# Mutating a minibinder against YceD

The starting design is an 84-residue minibinder that lays its helix across the target, with further contacts from its strands and loops. The target is the large ribosomal RNA subunit accumulation protein YceD from Methylothermaceae, possibly a single domain of it.

Target: MRLPELIDPLQCVAKGRRWVGRLPLARLPRLVGMITNPDEVVTVDLRFERRDRVAAVTGFVRGELEVICQRCLAPLRIAVDSPVSLGVVTSIEEGDRLPEAFEPLLLEEDRIPFSDIVEDELILAIPDIPKHAHCQPAKTCSADAGVEEAVAADDPFAALARLKTKQDRQRG

Starting design: GYVRFKLLGFNIELDKDFDFRNVKAYDLDKDEYIHFKFKKDKNKVKLIIISYKDGEFVSEEELPPREARKILRIFLKYRRKLLR

Structure prediction before any mutation:
């Protein structure tokens, strides 16, 4: 059915609002650049209610994402079945005081796009390095060997060292 | 584009082009460079926080998945702000 475009989460909590519906992936601007199936939809069921002194958003996001496998560069499907358990907060300090069951939904404005909540859950569901369980690297022999040795991409020192080495090329 | 906020005792400044999974930030108070590395497989995420001063390693801290996921949501919030 129709999902709202903009919501006031605290007002939704006060009114006990609930939305159940389908959301096209193409309407998710931060996600659409990360996926290859924007014409598909996800199922959303989100309830805004007070739980124990928490202005809570609870429910689920379900669907499938298609991303590019980082080994073979072919499409990879990711099944998403994400439970939602958020506490609406207006500061990071308030978020730190949330009960263990809740993660923060930080507001700096009274109203946010409803899709922001759904989009966050979908982005969080994507693995850091998405890969098929069994596939072959897309590139051929020598490049693949060098890439394996550069697997320390999470190391900021390695990235900084490479910048110093490449400095001569860019200045020349 | 920059966004500024306080997180985990850091007074953070982020460039508009930051990668939410590997956040490079600057602490305006301590003049330190802070790397937030999120290692995510399926639904688990860990956070490694590495601090540098004047190009030298200062410290490294690891946060468990529940804490890491909370912090990742804050970065996603500010990523949205920079896109608008």
């Amino acid at each position: 059915m129709r999902l709202p475009e903009l919501i006031d989460p605290l007002q939704c909590v006060a009114k006990g609002r609930r939305w159940v519906g389908r959301l096209p992936l193409a309407r998710l601007p931060r996600l659409v650049g990360m996926i290859t199936n924007p014409d598909e939809v996800v199922t959303v069921d989100l309830r805004f209610e007070r739980r124990d002194r928490v202005a809570a958003v609870t429910g689920f996001v379900r669907g499938e994402l298609e991303v590019i496998c980082q080994r073979c560069l072919a499409p990879l499907r990711i099944a998403v079945d994400s439970p939602v358990s958020l506490g609406v907060v207006t500061s990071i300090e308030e978020g730190d005081r949330l009960p263990e069951a809740f993660e923060p939904l930080l507001l700096e404005e009274d109203r946010i796009p409803f899709s922001d909540i759904v989009e966050d859950e979908l982005i969080l569901a994507i693995p850091d390095i998405p890969k098929h369980a069994h596939c072959q690297p897309a590139k051929t022999c020598s490049a693949d060997a060098g890439v394996e040795e550069a697997v320390a991409a999470d190391d900021p020192f390695a990235a900084l060292a490479r910048l110093k080495t490449k400095q001569d090329r860019q200045r020349g | 584009g920059y966004v500024r906020f306080k997180l985990l005792g850091f007074n953070i400044e982020l460039d508009k082009d930051f990668d939410f999974r590997n956040v490079k930030a600057y602490d305006l108070d301590k003049d330190e460079y802070i790397h937030f590395k999120f290692k995510k497989d399926k639904n688990k995420v860990k956070l490694i926080i590495i601090s540098y001063k004047d190009g030298e390693f200062v410290s490294e801290e690891e946060l468990p998945p529940r804490e890491a996921r909370k912090i990742l949501r804050i970065f996603l919030k500010y990523r949205r702000k920079l896109l608008r």

On the binder's helix, L72, I74 and L76 meet a hydrophobic surface that includes target I92, I123 and L124. Nearby, binder R69 and R73 form salt bridges with target E103 and E121, and binder R80 with target D116 and D120.

All structures and binding changes here come from a computational model that evaluates predicted interfaces, and none is measured. Each mutant is made from the best design so far, called the parent, and compared with it. Mutations are always in the binder.

## 1. F20P

Binder F20 lies in a loop and rests against target I123. The mutant underperforms the starting design in silico by a wide margin and is discarded. It has no reliably predicted binding position. Proline removes the aromatic ring and restricts the backbone, and either change could unsettle the loop.

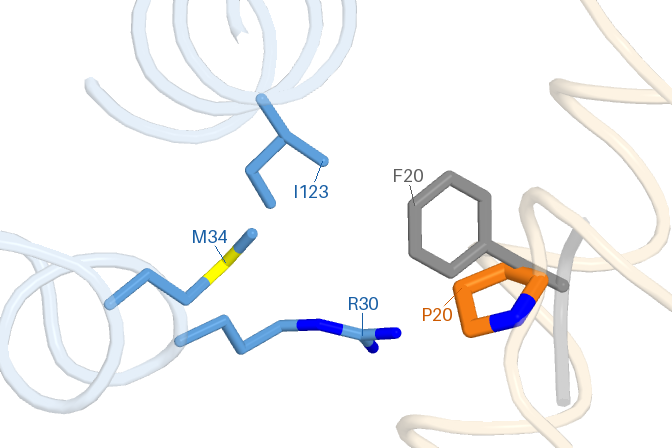
F20P near target R30, M34 and I123, with the old side chain in gray, the new one in orange and target residues in blue. These views use one predicted model apiece and draw its polar contacts as dashes; only those that persist from model to model count as bonds in the text.

## 2. Y52V

Y52, on the binder's fifth strand, contacts target P156. In silico the mutant is level with the parent, which is kept. Valine makes no lasting target contact, and the binder shifts, letting its K40 hydrogen-bond to the backbone of target I123. The tyrosine contact appears dispensable.

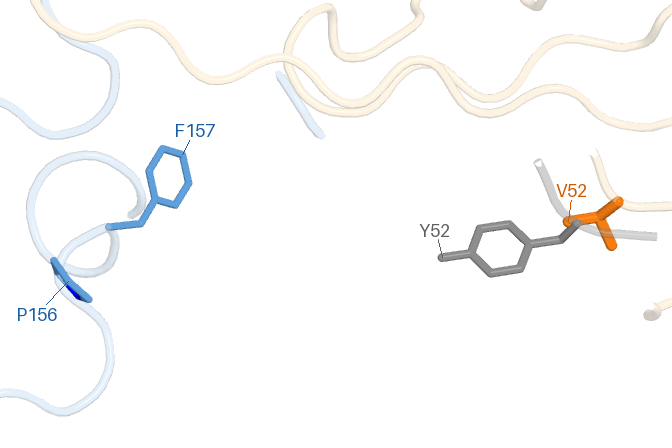
Y52V with target P156 and F157.

## 3. K77H

In the binder's helix, K77 lies against target L106 and E108. The mutant outperforms the parent in silico and replaces it. Histidine keeps both contacts and adds a hydrogen bond to E108. The binder also moves, bringing its K24 and Y33 against target F157, and Y33 against target K164. A compact polar ring may suit this partly hydrophobic, partly acidic spot better than a flexible lysine.

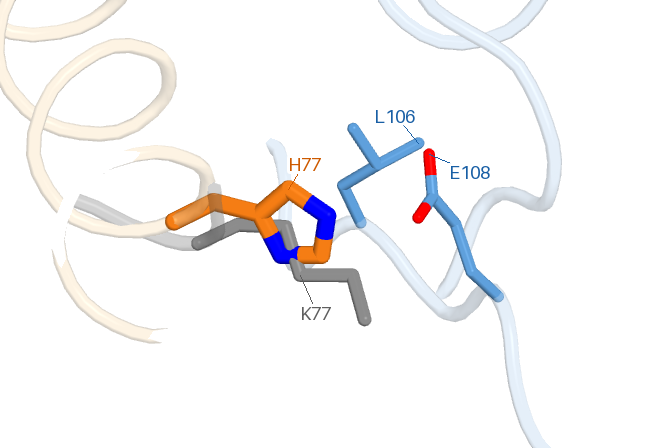
K77H with target L106 and E108.

## 4. K24I

K24, on the binder's third strand, now touches target F157. The mutation makes little difference in silico and is not adopted. Isoleucine contacts target A159 instead, and as the binder shifts, its Y33 trades target F157 and K164 for L163. These contacts near the target's C-terminus seem interchangeable.

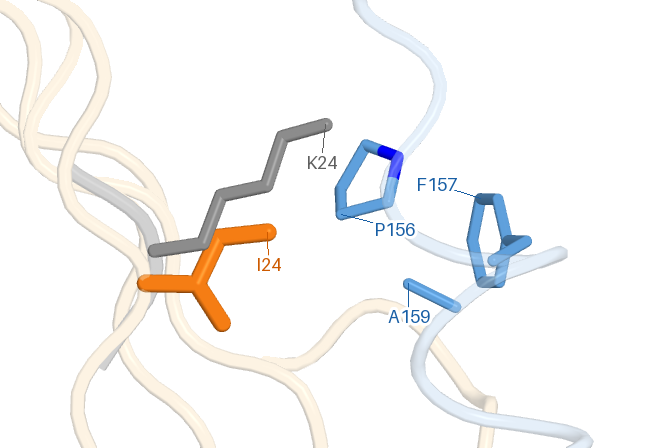
K24I with target P156, F157 and A159.

## 5. R73E/L76W

Both positions are in the binder's helix. R73 contacts target L86 and L124 and forms salt bridges with E103 and E121, while L76 sits against target D120, I123 and L124. The mutant severely underperforms in silico, so the parent stays. No dependable placement on the target is found. Glutamate would face two like charges and tryptophan could crowd the leucine's site, but their effects cannot be separated.

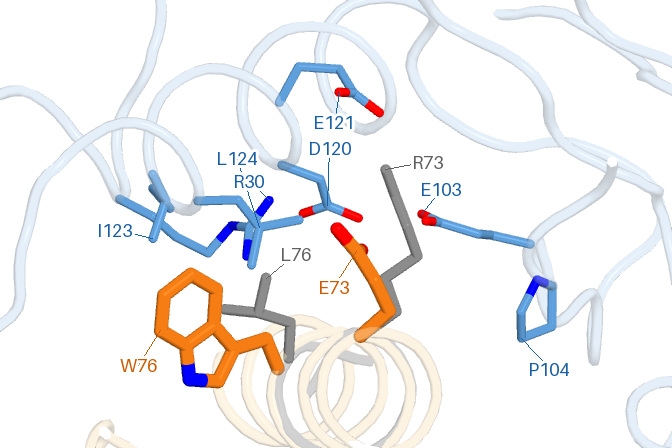
R73E/L76W laid onto the parent's pose, with target residues including E103, D120, E121, I123 and L124.

## 6. R66A

R66, in the binder's helix, forms a salt bridge with target E100. This mutant outperforms the parent in silico, and R66A is carried forward alongside K77H. Alanine makes no persistent target contact. Elsewhere, binder K70 gains a hydrogen bond to the backbone of target L98 and binder I74 reaches target P104, while binder L76 loses target I123. The salt bridge may have been worth little, and a small, helix-favoring residue may let its neighbors settle better.

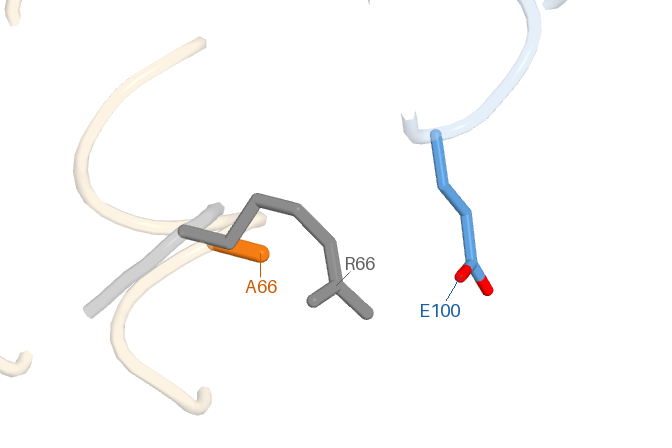
R66A with target E100.

## 7. F18P/K37R

In the parent, neither F18, in a binder loop, nor K37, on the fourth strand, holds a consistent target contact. The pair performs much like the parent in silico and is set aside. P18 stays off the target and R37 only grazes target F157. The binder shifts, and its L7 takes over from F5 against target I92. Both mutated positions appear peripheral.

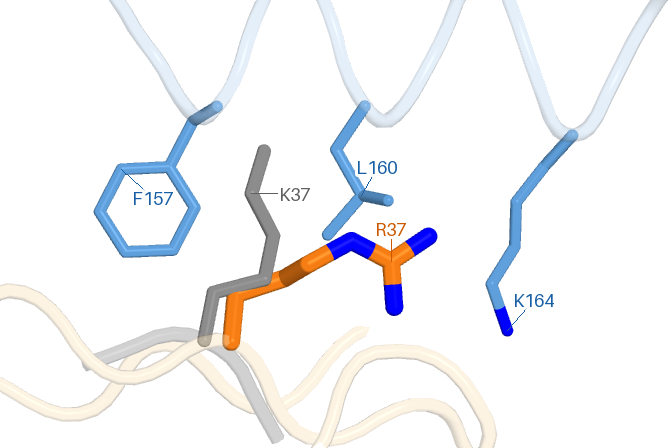
K37R with target F157, L160 and K164, the old binder laid onto the new pose.

## 8. K70R/L72F

In the binder's helix, K70 touches target P104 and hydrogen-bonds to the backbone of L98, while L72 contacts target L124. Together the mutations outperform the parent in silico, and both are retained.

R70 keeps P104 and bonds to the backbone of target G95 instead, and F72 covers both I123 and L124. As the binder repositions, its F20 and R21 lose contacts at target I123 and I126, while its K40 gains backbone hydrogen bonds with target I126 and D128. Broader hydrophobic coverage and better anchoring of this target loop are plausible reasons, though neither mutation can be credited alone.

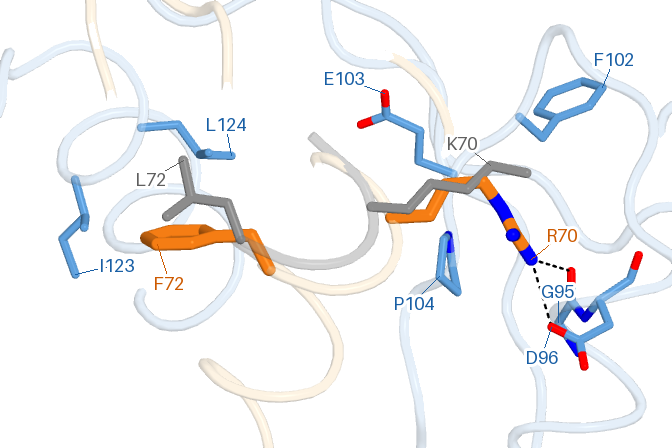
K70R/L72F with target residues including G95, P104, I123 and L124.

## 9. K40V

K40, on the binder's fourth strand, touches target L124 and hydrogen-bonds to the backbones of I123 and I126. It also holds target D128 through a salt bridge and its own backbone. The mutant underperforms in silico and is dropped. In a shifted pose, valine retains the L124 contact and the backbone bonds to D128, but loses the salt bridge and the bonds to I123 and I126. The long reach and charged tip of lysine probably matter here.

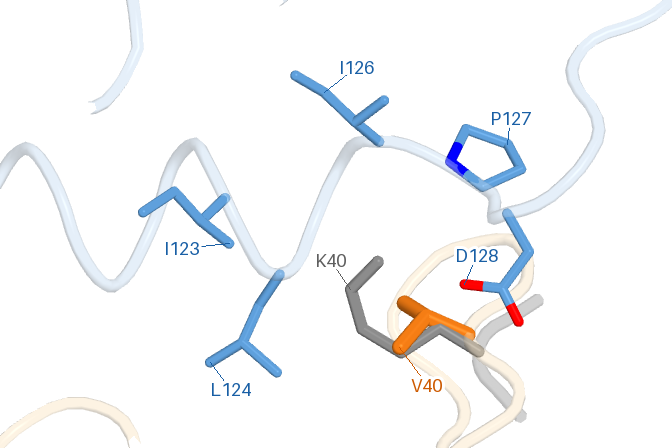
K40V with target I123, L124, I126, P127 and D128.

## 10. K39H/L76Y

Binder K39, on the fourth strand, only brushes target D128, and L76 in the helix contacts target D120 and I123. In silico the mutant greatly underperforms the parent, which stands. Both new residues keep the same partners, and the salt bridge from binder R69 to target E121 disappears. These contacts do little to explain so large a drop. Tyrosine may be too bulky at position 76, but a cost from K39H cannot be excluded.

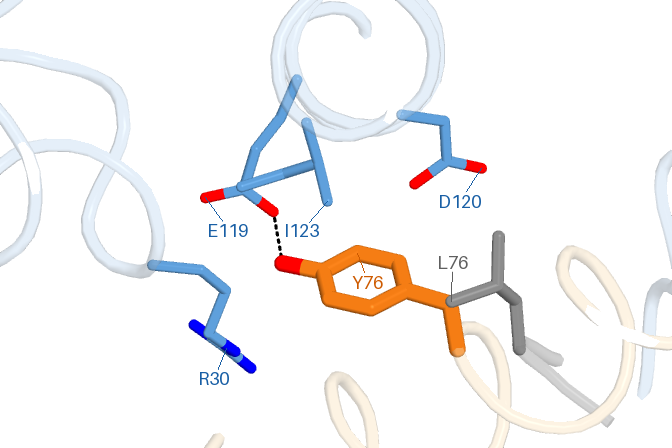
L76Y with target R30, E119, D120 and I123.

## 11. F20P

In the current parent, binder F20 makes only glancing contact with target R30. The mutant underperforms in silico and is not kept. P20 has no stable target contact, binder K40 gains contact with target D128, and binder R69 loses its bridge to target E121. Since proline is costly even when F20 contributes little directly, the cause may lie in the shape or support of the binder's loop.

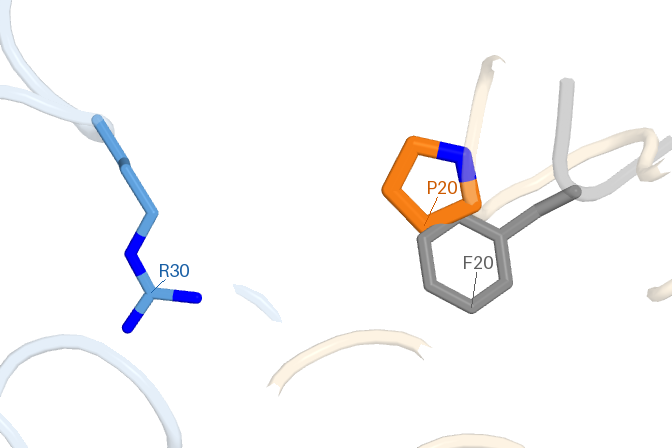
F20P with target R30.

## 12. F5I/R79W

F5, on the binder's first strand, contacts target I92, and R79 in the helix lies against the like-charged target R30. The mutant roughly matches the parent in silico, and neither mutation is taken up. I5 keeps I92, while W79 removes the charge clash and touches target R30 and M34. The binder shifts and its F20 gains target M34 and I123, but its K40 loses the salt bridge to target D128. Gains and losses may cancel.

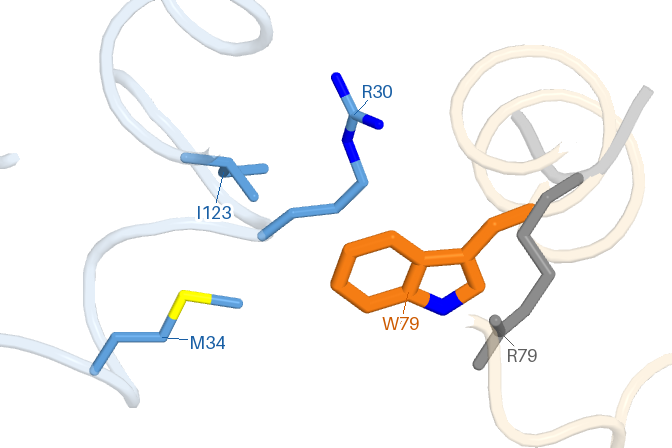
R79W with target R30, M34 and I123.

## 13. R21K/L76R

R21, in a binder loop, lightly touches target D128 and D155, while binder L76 rests on target D120 and I123. This pair heavily underperforms in silico, leaving the parent in place. The model cannot place the mutant with confidence. R21K is conservative, so the likelier cause is a long, charged arginine at a partly hydrophobic site, although that mutation is not tested alone.

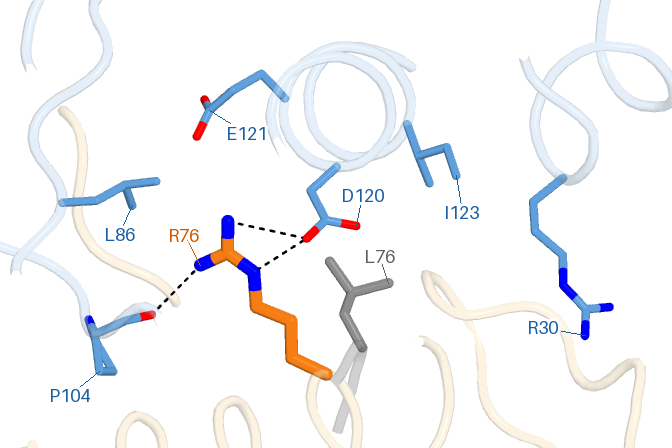
L76R with target residues including R30, D120, E121 and I123.

## 14. F18P

Binder F18 sits in its loop without a lasting target contact. Mutating it leaves performance in silico essentially unchanged, and the parent is retained. P18 also stays clear of the target. Binder L7 replaces F5 against target I92, and the binder loses the links from its R69 to target E121 and its R70 to target G95. Those two links therefore seem nonessential.

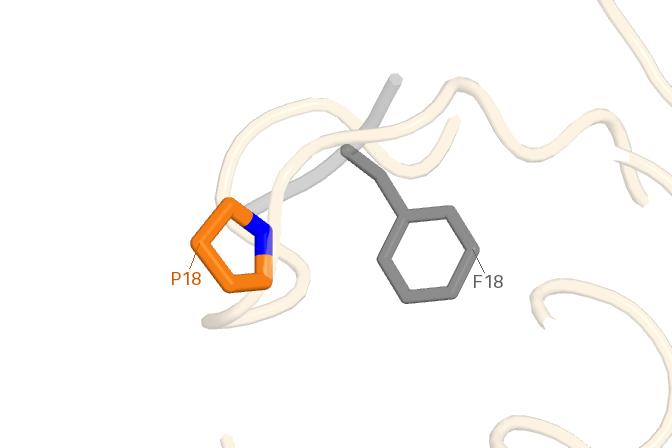
F18P with the old binder laid onto the new pose and no target residue close enough to draw.

## 15. R70Y/R79E

In the binder's helix, R70 touches target P104 and bonds to the backbone of G95, while R79 sits against target R30. The result in silico is on a par with the parent, so the mutations are not carried forward. Y70 contacts target G95 and P104 and hydrogen-bonds to I92 and D96. E79 turns the repulsion with R30 into a salt bridge, while binder R69 loses its bridge to target E121. Attractive new contacts thus bring no net predicted gain.

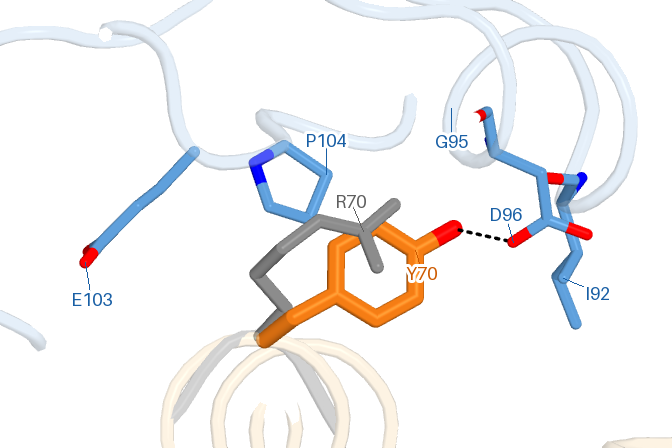
R70Y with target I92, G95, D96, E103 and P104.

## The final design and what the target favors

The best design is mutant 8, carrying R66A/K70R/L72F/K77H. It far outperforms the starting design in silico, and its interface is predicted with confidence.

Final design: GYVRFKLLGFNIELDKDFDFRNVKAYDLDKDEYIHFKFKKDKNKVKLIIISYKDGEFVSEEELPPAEARRIFRIFLHYRRKLLR

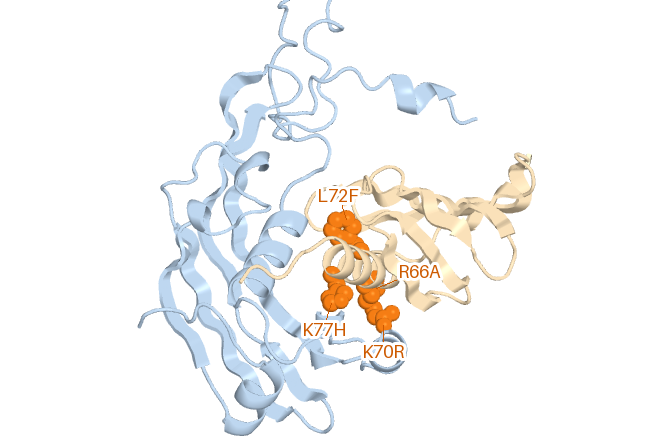
The whole final complex, with the target in pale blue, the binder in pale orange and side chains that differ from the start as orange spheres.

The predictions favor a helix with hydrophobic side chains along its center: binder F72 and L76 over target I123 and L124, and I74 against target I92 and P104. Arginines at binder 69 and 73 pair with target E103 and E121, and R80 with target D116 and D120. Beyond the helix, binder K40 secures the target segment from I123 to D128 better than valine does.

Histidine is preferred to lysine at binder 77, beside target L106 and E108, and alanine to arginine at 66. Position 70 appears to accept arginine or tyrosine, both able to hydrogen-bond near target G95. The changes tried at binder 5, 18, 24, 37, 52 and 79 bring no net benefit.

The predictions argue against proline at binder 20 and valine at 40. They also caution against glutamate at 73 and tryptophan, tyrosine or arginine at 76, although each of these is seen only alongside another mutation.